# Side-chain replacements in an antibody Fv against Bacillus subtilis YjdB

The starting design was an antibody Fv modelled against the strands and neighbouring loops of YjdB, an uncharacterized Bacillus subtilis protein. Every structure and binding effect described here was computed, not measured.

Target sequence: HEINSTPTEVKNISISPTHVIKIQDYNLPLKVGETYSVKNNSATRYWTDNQKVAEVDQNGLVTAKSKGKATITLFKGTAVFGKVYVTVY

Starting Fv: VH: EVQLVQSGAEVKKPGESLKISCKGSGYTFNPYYIGWVRQMPGKGLEWMGDIYMKTSSTTYSEKFKVQVTISADKSISTAYLQWSSLKASDTAMYYCARFQFPPGDLDVAVAAYWGQGTLVTVSS VL: DIVMTQTPLSLSVTPGQPASISCRSSQSLLDDKGNNHLHWYLQKPGQSPQLLIYKASNRFSGVPDRFSGSGSGTDFTLKISRVEAEDVGVYYCSQTATEHVTFGQGTKVEIK

Folding the sequences together gives this model.
Amino acid sequence: HEINSTPTEVKNISISPTHVIKIQDYNLPLKVGETYSVKNNSATRYWTDNQKVAEVDQNGLVTAKSKGKATITLFKGTAVFGKVYVTVY
Amino acid sequence: EVQLVQSGAEVKKPGESLKISCKGSGYTFNPYYIGWVRQMPGKGLEWMGDIYMKTSSTTYSEKFKVQVTISADKSISTAYLQWSSLKASDTAMYYCARFQFPPGDLDVAVAAYWGQGTLVTVSS
Amino acid sequence: DIVMTQTPLSLSVTPGQPASISCRSSQSLLDDKGNNHLHWYLQKPGQSPQLLIYKASNRFSGVPDRFSGSGSGTDFTLKISRVEAEDVGVYYCSQTATEHVTFGQGTKVEIK
Repeated sequence: HEINSTPTEVKNISISPTHVIKIQDYNLPLKVGETYSVKNNSATRYWTDNQKVAEVDQNGLVTAKSKGKATITLFKGTAVFGKVYVTVY
Repeated sequence: EVQLVQSGAEVKKPGESLKISCKGSGYTFNPYYIGWVRQMPGKGLEWMGDIYMKTSSTTYSEKFKVQVTISADKSISTAYLQWSSLKASDTAMYYCARFQFPPGDLDVAVAAYWGQGTLVTVSS
Repeated sequence: DIVMTQTPLSLSVTPGQPASISCRSSQSLLDDKGNNHLHWYLQKPGQSPQLLIYKASNRFSGVPDRFSGSGSGTDFTLKISRVEAEDVGVYYCSQTATEHVTFGQGTKVEIK
């Protein structure tokens, strides 16, 4: 018998181990000049390890600049939340 | 070679405003976050919040988000921590710290470098 | 917020003897790539904190090899194989698994 809409009389009960919440990392092939949004509603910050190859703006829009590889990191605050592995061809 | 230099100690009265600073120097191609950490006399470390210097995006501890404002001036690589009305309970040491990727590791950002601290004393 | 609990809160050690500090988190700090988002800091008397260990077991640059970290998930340990005078201070564990960074209460290590 399932209990739903029970008032919150029970204090915050810690449920067993939770894993760190992240998105699944993925690969993103782009041609030079293409753009792609890596925006995630939970991410608050974006960073590229190689802005010569791929740039990312504050809203998660990636712009492919030149051939090569770049990794986009999505953050929630300072917590690493996900990675997008860009290959620009 | 990353260095964080904080503004000097402050002696204030309750009700006064205050803005303290943390200026970063030294090259690094890394995410550039400045976090603020409070240490009350004889107590442990408390993270207050942080700012992403590239965009001024802030994250606050729930405890501190209505008590302080974190801001930055990117043109001089400086982050700020600011009170509009100090209380005696704000007496503490305040550290800034740079959160970044450790060498060769893109999986975690950590407080790798710390400022020297700014002692704030609030007394009537 | 993730609560970080350290034991003991105080430790008095004879020089040259080992020391061990435990840290427990209220939630798992292990991600799906096998990384533990748990870090150790030392604050020596009168100084700023300094990073010792990141991701549970990796020594930061310049940290002596007598410091080692272990553990996974919710239970972590910092060990000092032979305590030296310069190791006195307060040791903190900290997590960066969420946007709300938290610290343990600290473990004060003294020489007796």

Numbering is sequential along each chain, and binder residues are marked heavy or light.

Heavy Tyr33, Asp50, Tyr52, Ser57 and Thr59 surrounded target Arg45, with heavy Asp50 supplying a salt bridge. Heavy Phe29, Pro31 and Phe101 lay against target Trp47, the latter two also reaching target Phe75. The light chain met target Val20, Lys22, Asp25 and Lys76.

## Heavy D107V and light D32Y/K33Y

This mutant was predicted to fall far short of the starting design. Light Lys33 had paired with target Asp25, while both aspartates had only grazed target lysines. Removing three charges may have upset the electrostatic match, but no reliable pose emerged to show it.

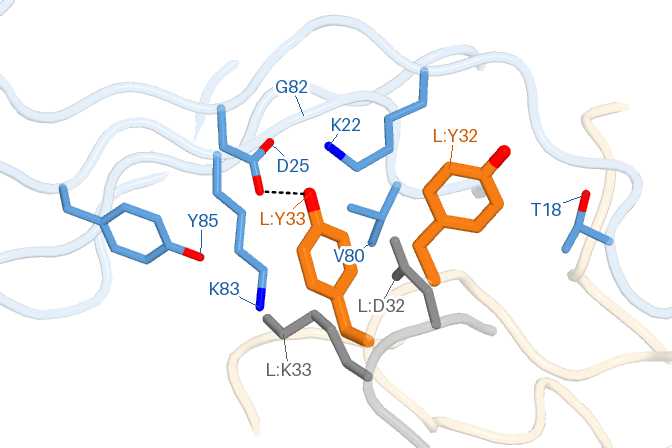
Light D32Y/K33Y near target Lys22, Asp25 and Lys83, with the old binder overlaid on the new pose (old side chains gray, new orange, target blue). Here and below, any dashes link polar atoms that lie close in one sampled model; the text follows the consensus of the predictions, so the two can differ.

## Heavy F29S/T55S/S57T

Predicted binding with F29S/T55S/S57T worsened. Heavy Ser29 made a backbone hydrogen bond to target Trp47 but lost the ring's packing against target Trp47 and Asp49. The other two positions kept their contacts, while light Asp31 left target Val20. The missing aromatic surface seemed the likeliest cost.

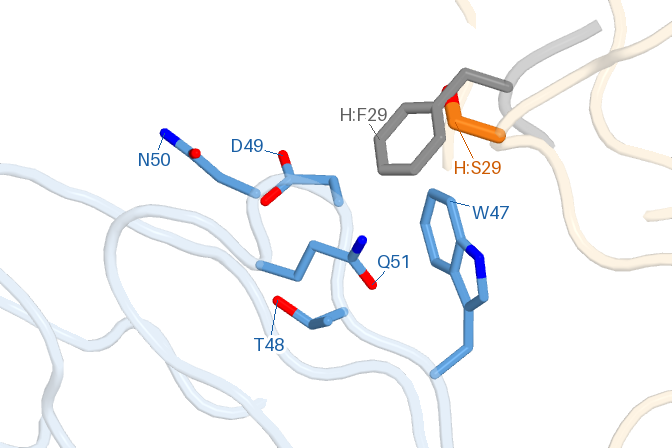
Heavy F29S beside target Trp47 and Asp49.

## Heavy S57N and light H37R

When these replacements were introduced, modelled binding was probably weakened. Heavy Asn57 kept serine's hydrogen bonds to target Arg45 and added packing. Light Arg37 rested on target Val20 and Val80 and bonded to the latter's backbone, where histidine had made little contact. These gains did not explain the result.

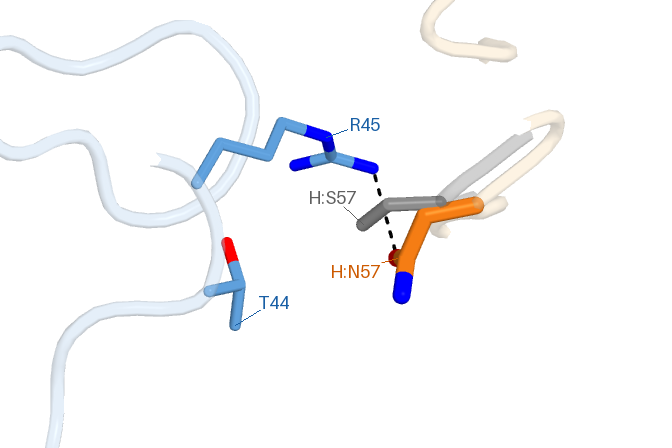
Heavy S57N beside target Thr44 and Arg45.

## Heavy N30V/F101M

Adding N30V/F101M was expected to make binding far weaker, and no dependable pose was found. Heavy Asn30 had only brushed target Trp47, whereas heavy Phe101 had covered target Trp47, Thr73 and Phe75. Flexible methionine may have been a poor substitute for a flat ring among aromatics.

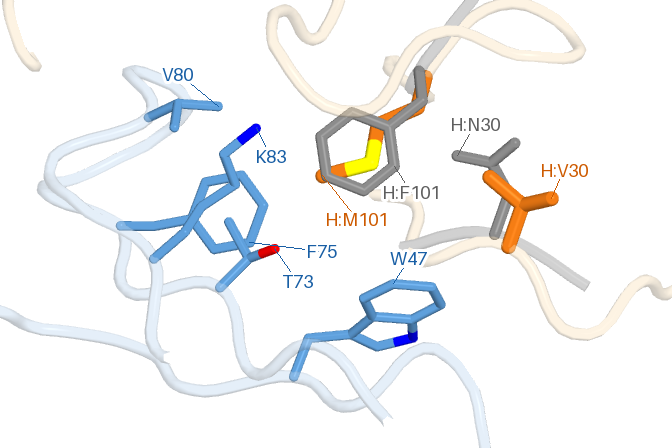
Heavy N30V/F101M with target Trp47, Thr73 and Phe75.

## Heavy P31L/Y33F/D50Q

Against the starting design, this set did far worse in prediction, with no trustworthy placement. Neutral glutamine could not reproduce the salt bridge to target Arg45, and leucine changed the shape that had fitted target Trp47 and Phe75. Either plausibly mattered more than heavy Tyr33 losing its hydroxyl.

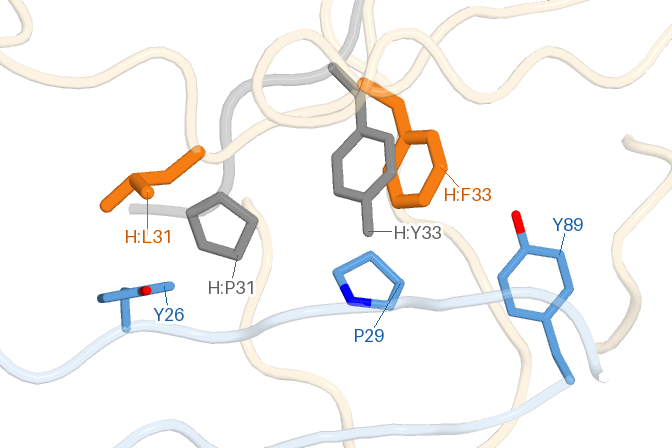
Heavy P31L/Y33F with target Tyr26, Pro29 and Tyr89, the old binder overlaid on the new pose.

## Heavy D50W and light L30E

Computed binding with this pair worsened sharply, leaving the pose uncertain. Light Leu30 had bonded to target Val20 through backbone atoms, which glutamate also has. The stronger suspect was therefore bulky tryptophan replacing the charged partner of target Arg45.

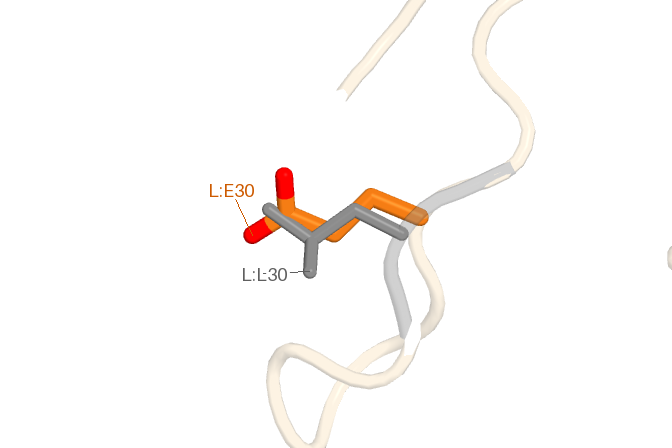
Light L30E, with the old binder overlaid on the new pose.

## Heavy P31A/D107Y and light Q27H

When these three entered the starting design, predicted binding was greatly weakened and no convincing pose remained. Light Gln27 had lacked a steady contact and heavy Asp107 had been marginal. That suggested the loss of heavy Pro31, whose ring had rested on target Trp47 and Phe75, although the added tyrosine could also have interfered.

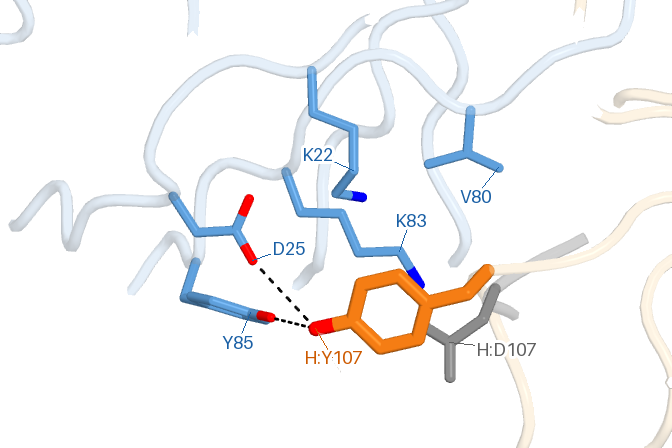
Heavy D107Y near target Val80, Lys83 and Tyr85.

## Heavy P31K/D50Y/F99W

Adding P31K/D50Y/F99W was expected to weaken binding severely. It put a charge where proline had met aromatics, removed the acid facing target Arg45, and enlarged the ring that had touched target Thr78. Any of these could have hurt, and the pose was too uncertain to separate them.

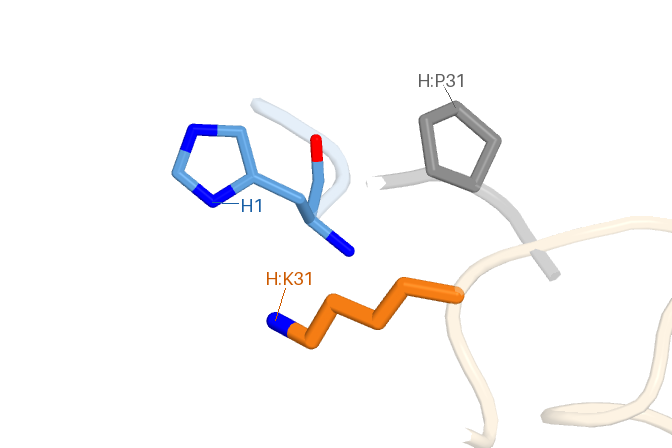
Heavy P31K with target His1, the old binder overlaid on the new pose.

## Heavy Y52M/S57Y and light K33N

This mutant was predicted to underperform the start by a wide margin, without a settled pose. Heavy Tyr52 had leaned on target Arg45 and hydrogen-bonded to the backbone of target Tyr46. Methionine lacked its ring and hydroxyl, heavy Tyr57 may have crowded the site, and light Asn33 had no charge for target Asp25.

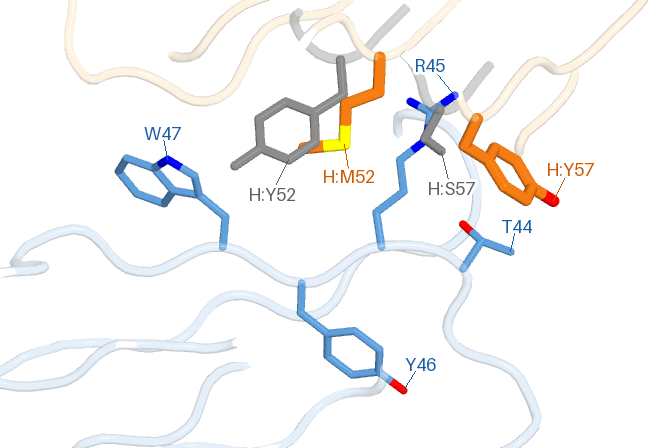
Heavy Y52M/S57Y around target Arg45 and Tyr46.

## Heavy F29S/N30S/S57T

Modelled binding with F29S/N30S/S57T worsened greatly, and its contacts could not be assigned. As in the earlier F29S/S57T-containing mutant, a ring was taken off target Trp47. Changing neighbouring heavy Asn30 may have compounded that loss, though the two mutants also differed at heavy position 55.

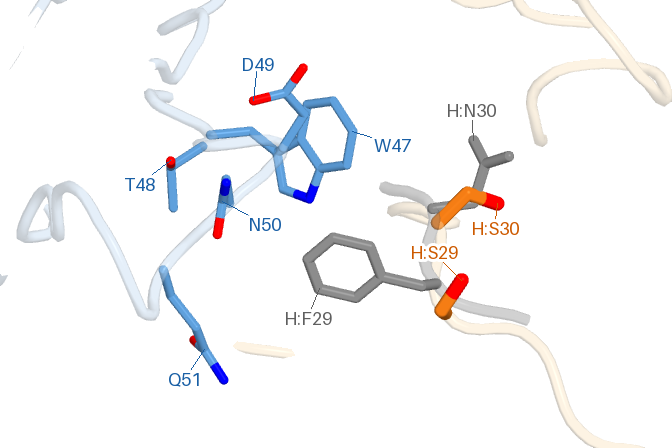
Heavy F29S/N30S near target Trp47, Asp49 and Gln51.

## Heavy Y33V/T59Y and light K33E

When these replacements were introduced, predicted binding improved, and this became the best design so far. Light Glu33 turned a like-charge encounter with target Lys22 into a salt bridge, although the reverse happened at target Asp25. Heavy Val33 gave up most of tyrosine's packing, and heavy Tyr59 traded a hydrogen bond to target Arg45 for contact with target Thr44 and Gly77.

Elsewhere, heavy Thr55 settled against target Gln58, and heavy Leu106 exchanged its backbone bond to target Lys83 for packing on target Thr71. The charge reversal may have suited the nearby lysines, but no replacement could be credited alone.

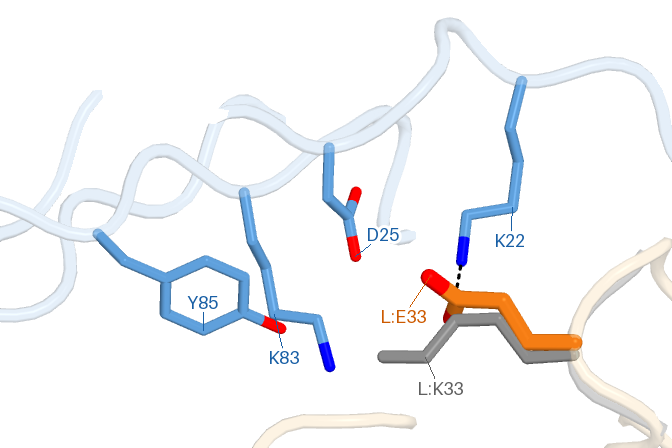
Light K33E among target Lys22, Asp25 and Lys83.

## Heavy D50E/Y59A

Adding D50E/Y59A to that new design was expected to make binding weaker. Heavy Glu50 contacted target Gly77 and Thr78 instead of pairing with target Arg45, suggesting that the acid's length mattered. Heavy Ala59 made no steady contact, and heavy Tyr52 and Lys54 lost hydrogen bonds to the target backbone. New contacts elsewhere apparently did not compensate.

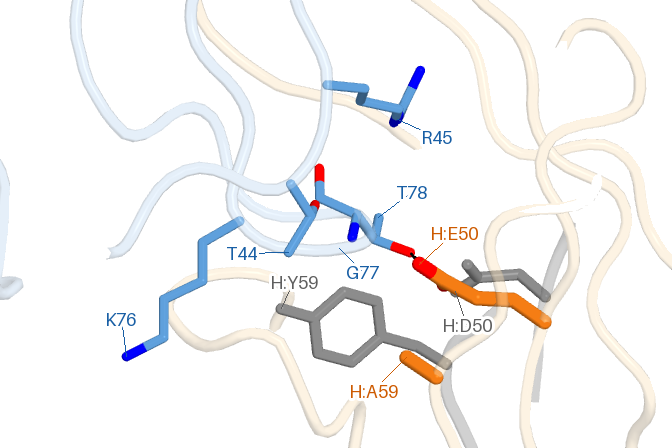
Heavy D50E/Y59A with target Arg45, Gly77 and Thr78.

## Heavy S57N/Y59T

This pair was predicted to outperform the best design so far and was carried forward. Restoring heavy Thr59 gave up tyrosine's packing but recovered the hydrogen bond to target Arg45, while heavy Asn57 added packing to serine's bonds with that arginine. Fuller engagement there may have outweighed the lost salt bridge between light Glu99 and target Lys76. S57N had also appeared in a probably weaker mutant, so its own value remained unclear.

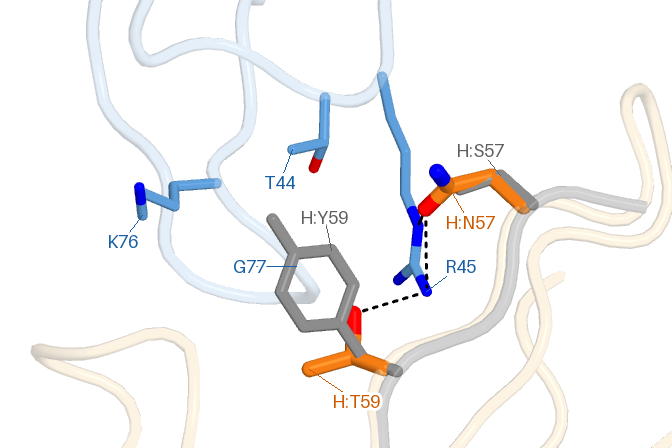
Heavy S57N/Y59T beside target Thr44 and Arg45.

## Heavy V33F/A109V and light H37R

Predicted binding with these replacements improved slightly, and all three were kept. Heavy Phe33 regained the original tyrosine's packing on target Arg45, Phe75 and Thr78. Heavy Val109 pressed against the latter two, which alanine had only skimmed. Light Arg37 made just glancing contacts, and light Asp31 lost a salt bridge to target Lys22. Better nonpolar filling plausibly explained the small gain.

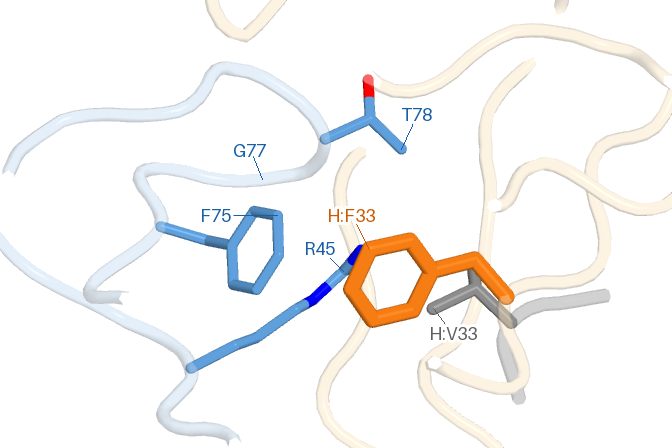
Heavy V33F with target Arg45, Phe75 and Thr78.

## Heavy Y52D/V108M and light V101Y

When this set entered the best design so far, computed binding was greatly weakened, and it was not kept. Heavy Asp52 still touched target Arg45 but formed no salt bridge and lost the bond to target Tyr46. The pose shifted, taking heavy Phe29 off target Trp47 and Asp49. Heavy Met108 stayed peripheral, and new hydrogen bonds from light Tyr101 to target Thr78 were apparently insufficient.

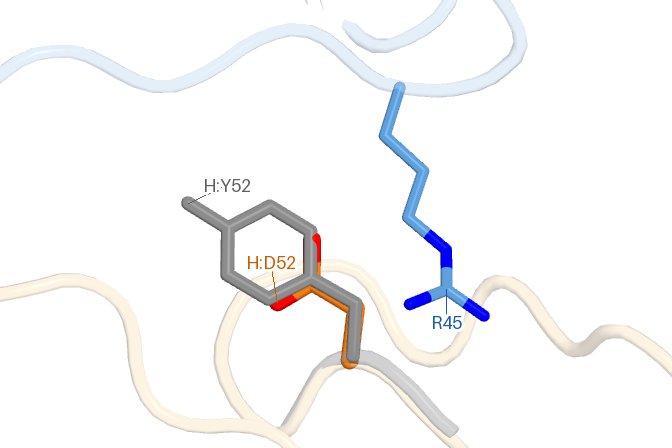
Heavy Y52D beside target Arg45, with the old binder overlaid on the new pose.

## The final design and what the predictions favored

The overall best carried heavy Y33F/S57N/A109V and light K33E/H37R. It was predicted to bind far better than the start, with a confidently modelled interface.

Final Fv: VH: EVQLVQSGAEVKKPGESLKISCKGSGYTFNPYFIGWVRQMPGKGLEWMGDIYMKTSNTTYSEKFKVQVTISADKSISTAYLQWSSLKASDTAMYYCARFQFPPGDLDVVVAAYWGQGTLVTVSS VL: DIVMTQTPLSLSVTPGQPASISCRSSQSLLDDEGNNRLHWYLQKPGQSPQLLIYKASNRFSGVPDRFSGSGSGTDFTLKISRVEAEDVGVYYCSQTATEHVTFGQGTKVEIK

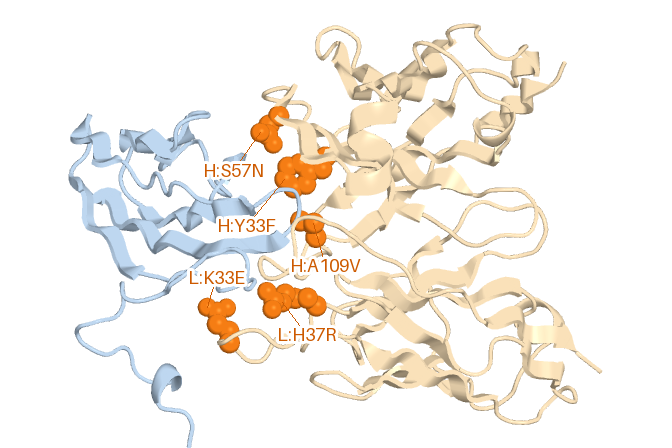
The whole final complex, with the target pale blue, the binder pale orange and side chains differing from the start as orange spheres.

Every mutant combined replacements, so preferences at single positions remained inferences. The predictions favored enclosing target Arg45 with a short acid at heavy 50, tyrosine at heavy 52, and compact hydrogen-bonding residues, asparagine and threonine, at heavy 57 and 59.

Across target Trp47, Phe75 and Thr78, they favored nonpolar cover from heavy Phe29, Pro31, Phe99, Phe101 and Val109. Heavy 33 was more forgiving, with both valine and phenylalanine appearing in improved designs. Glutamate at light 33 suited the target's lysines, pairing first with Lys22 and finally with Lys83.

The changes to avoid were replacing heavy Asp50, even with glutamate, replacing heavy Pro31, and removing the rings at heavy 29, 52 or 101. Every mutant that did any of these was predicted to bind more weakly, even when it gained contacts elsewhere.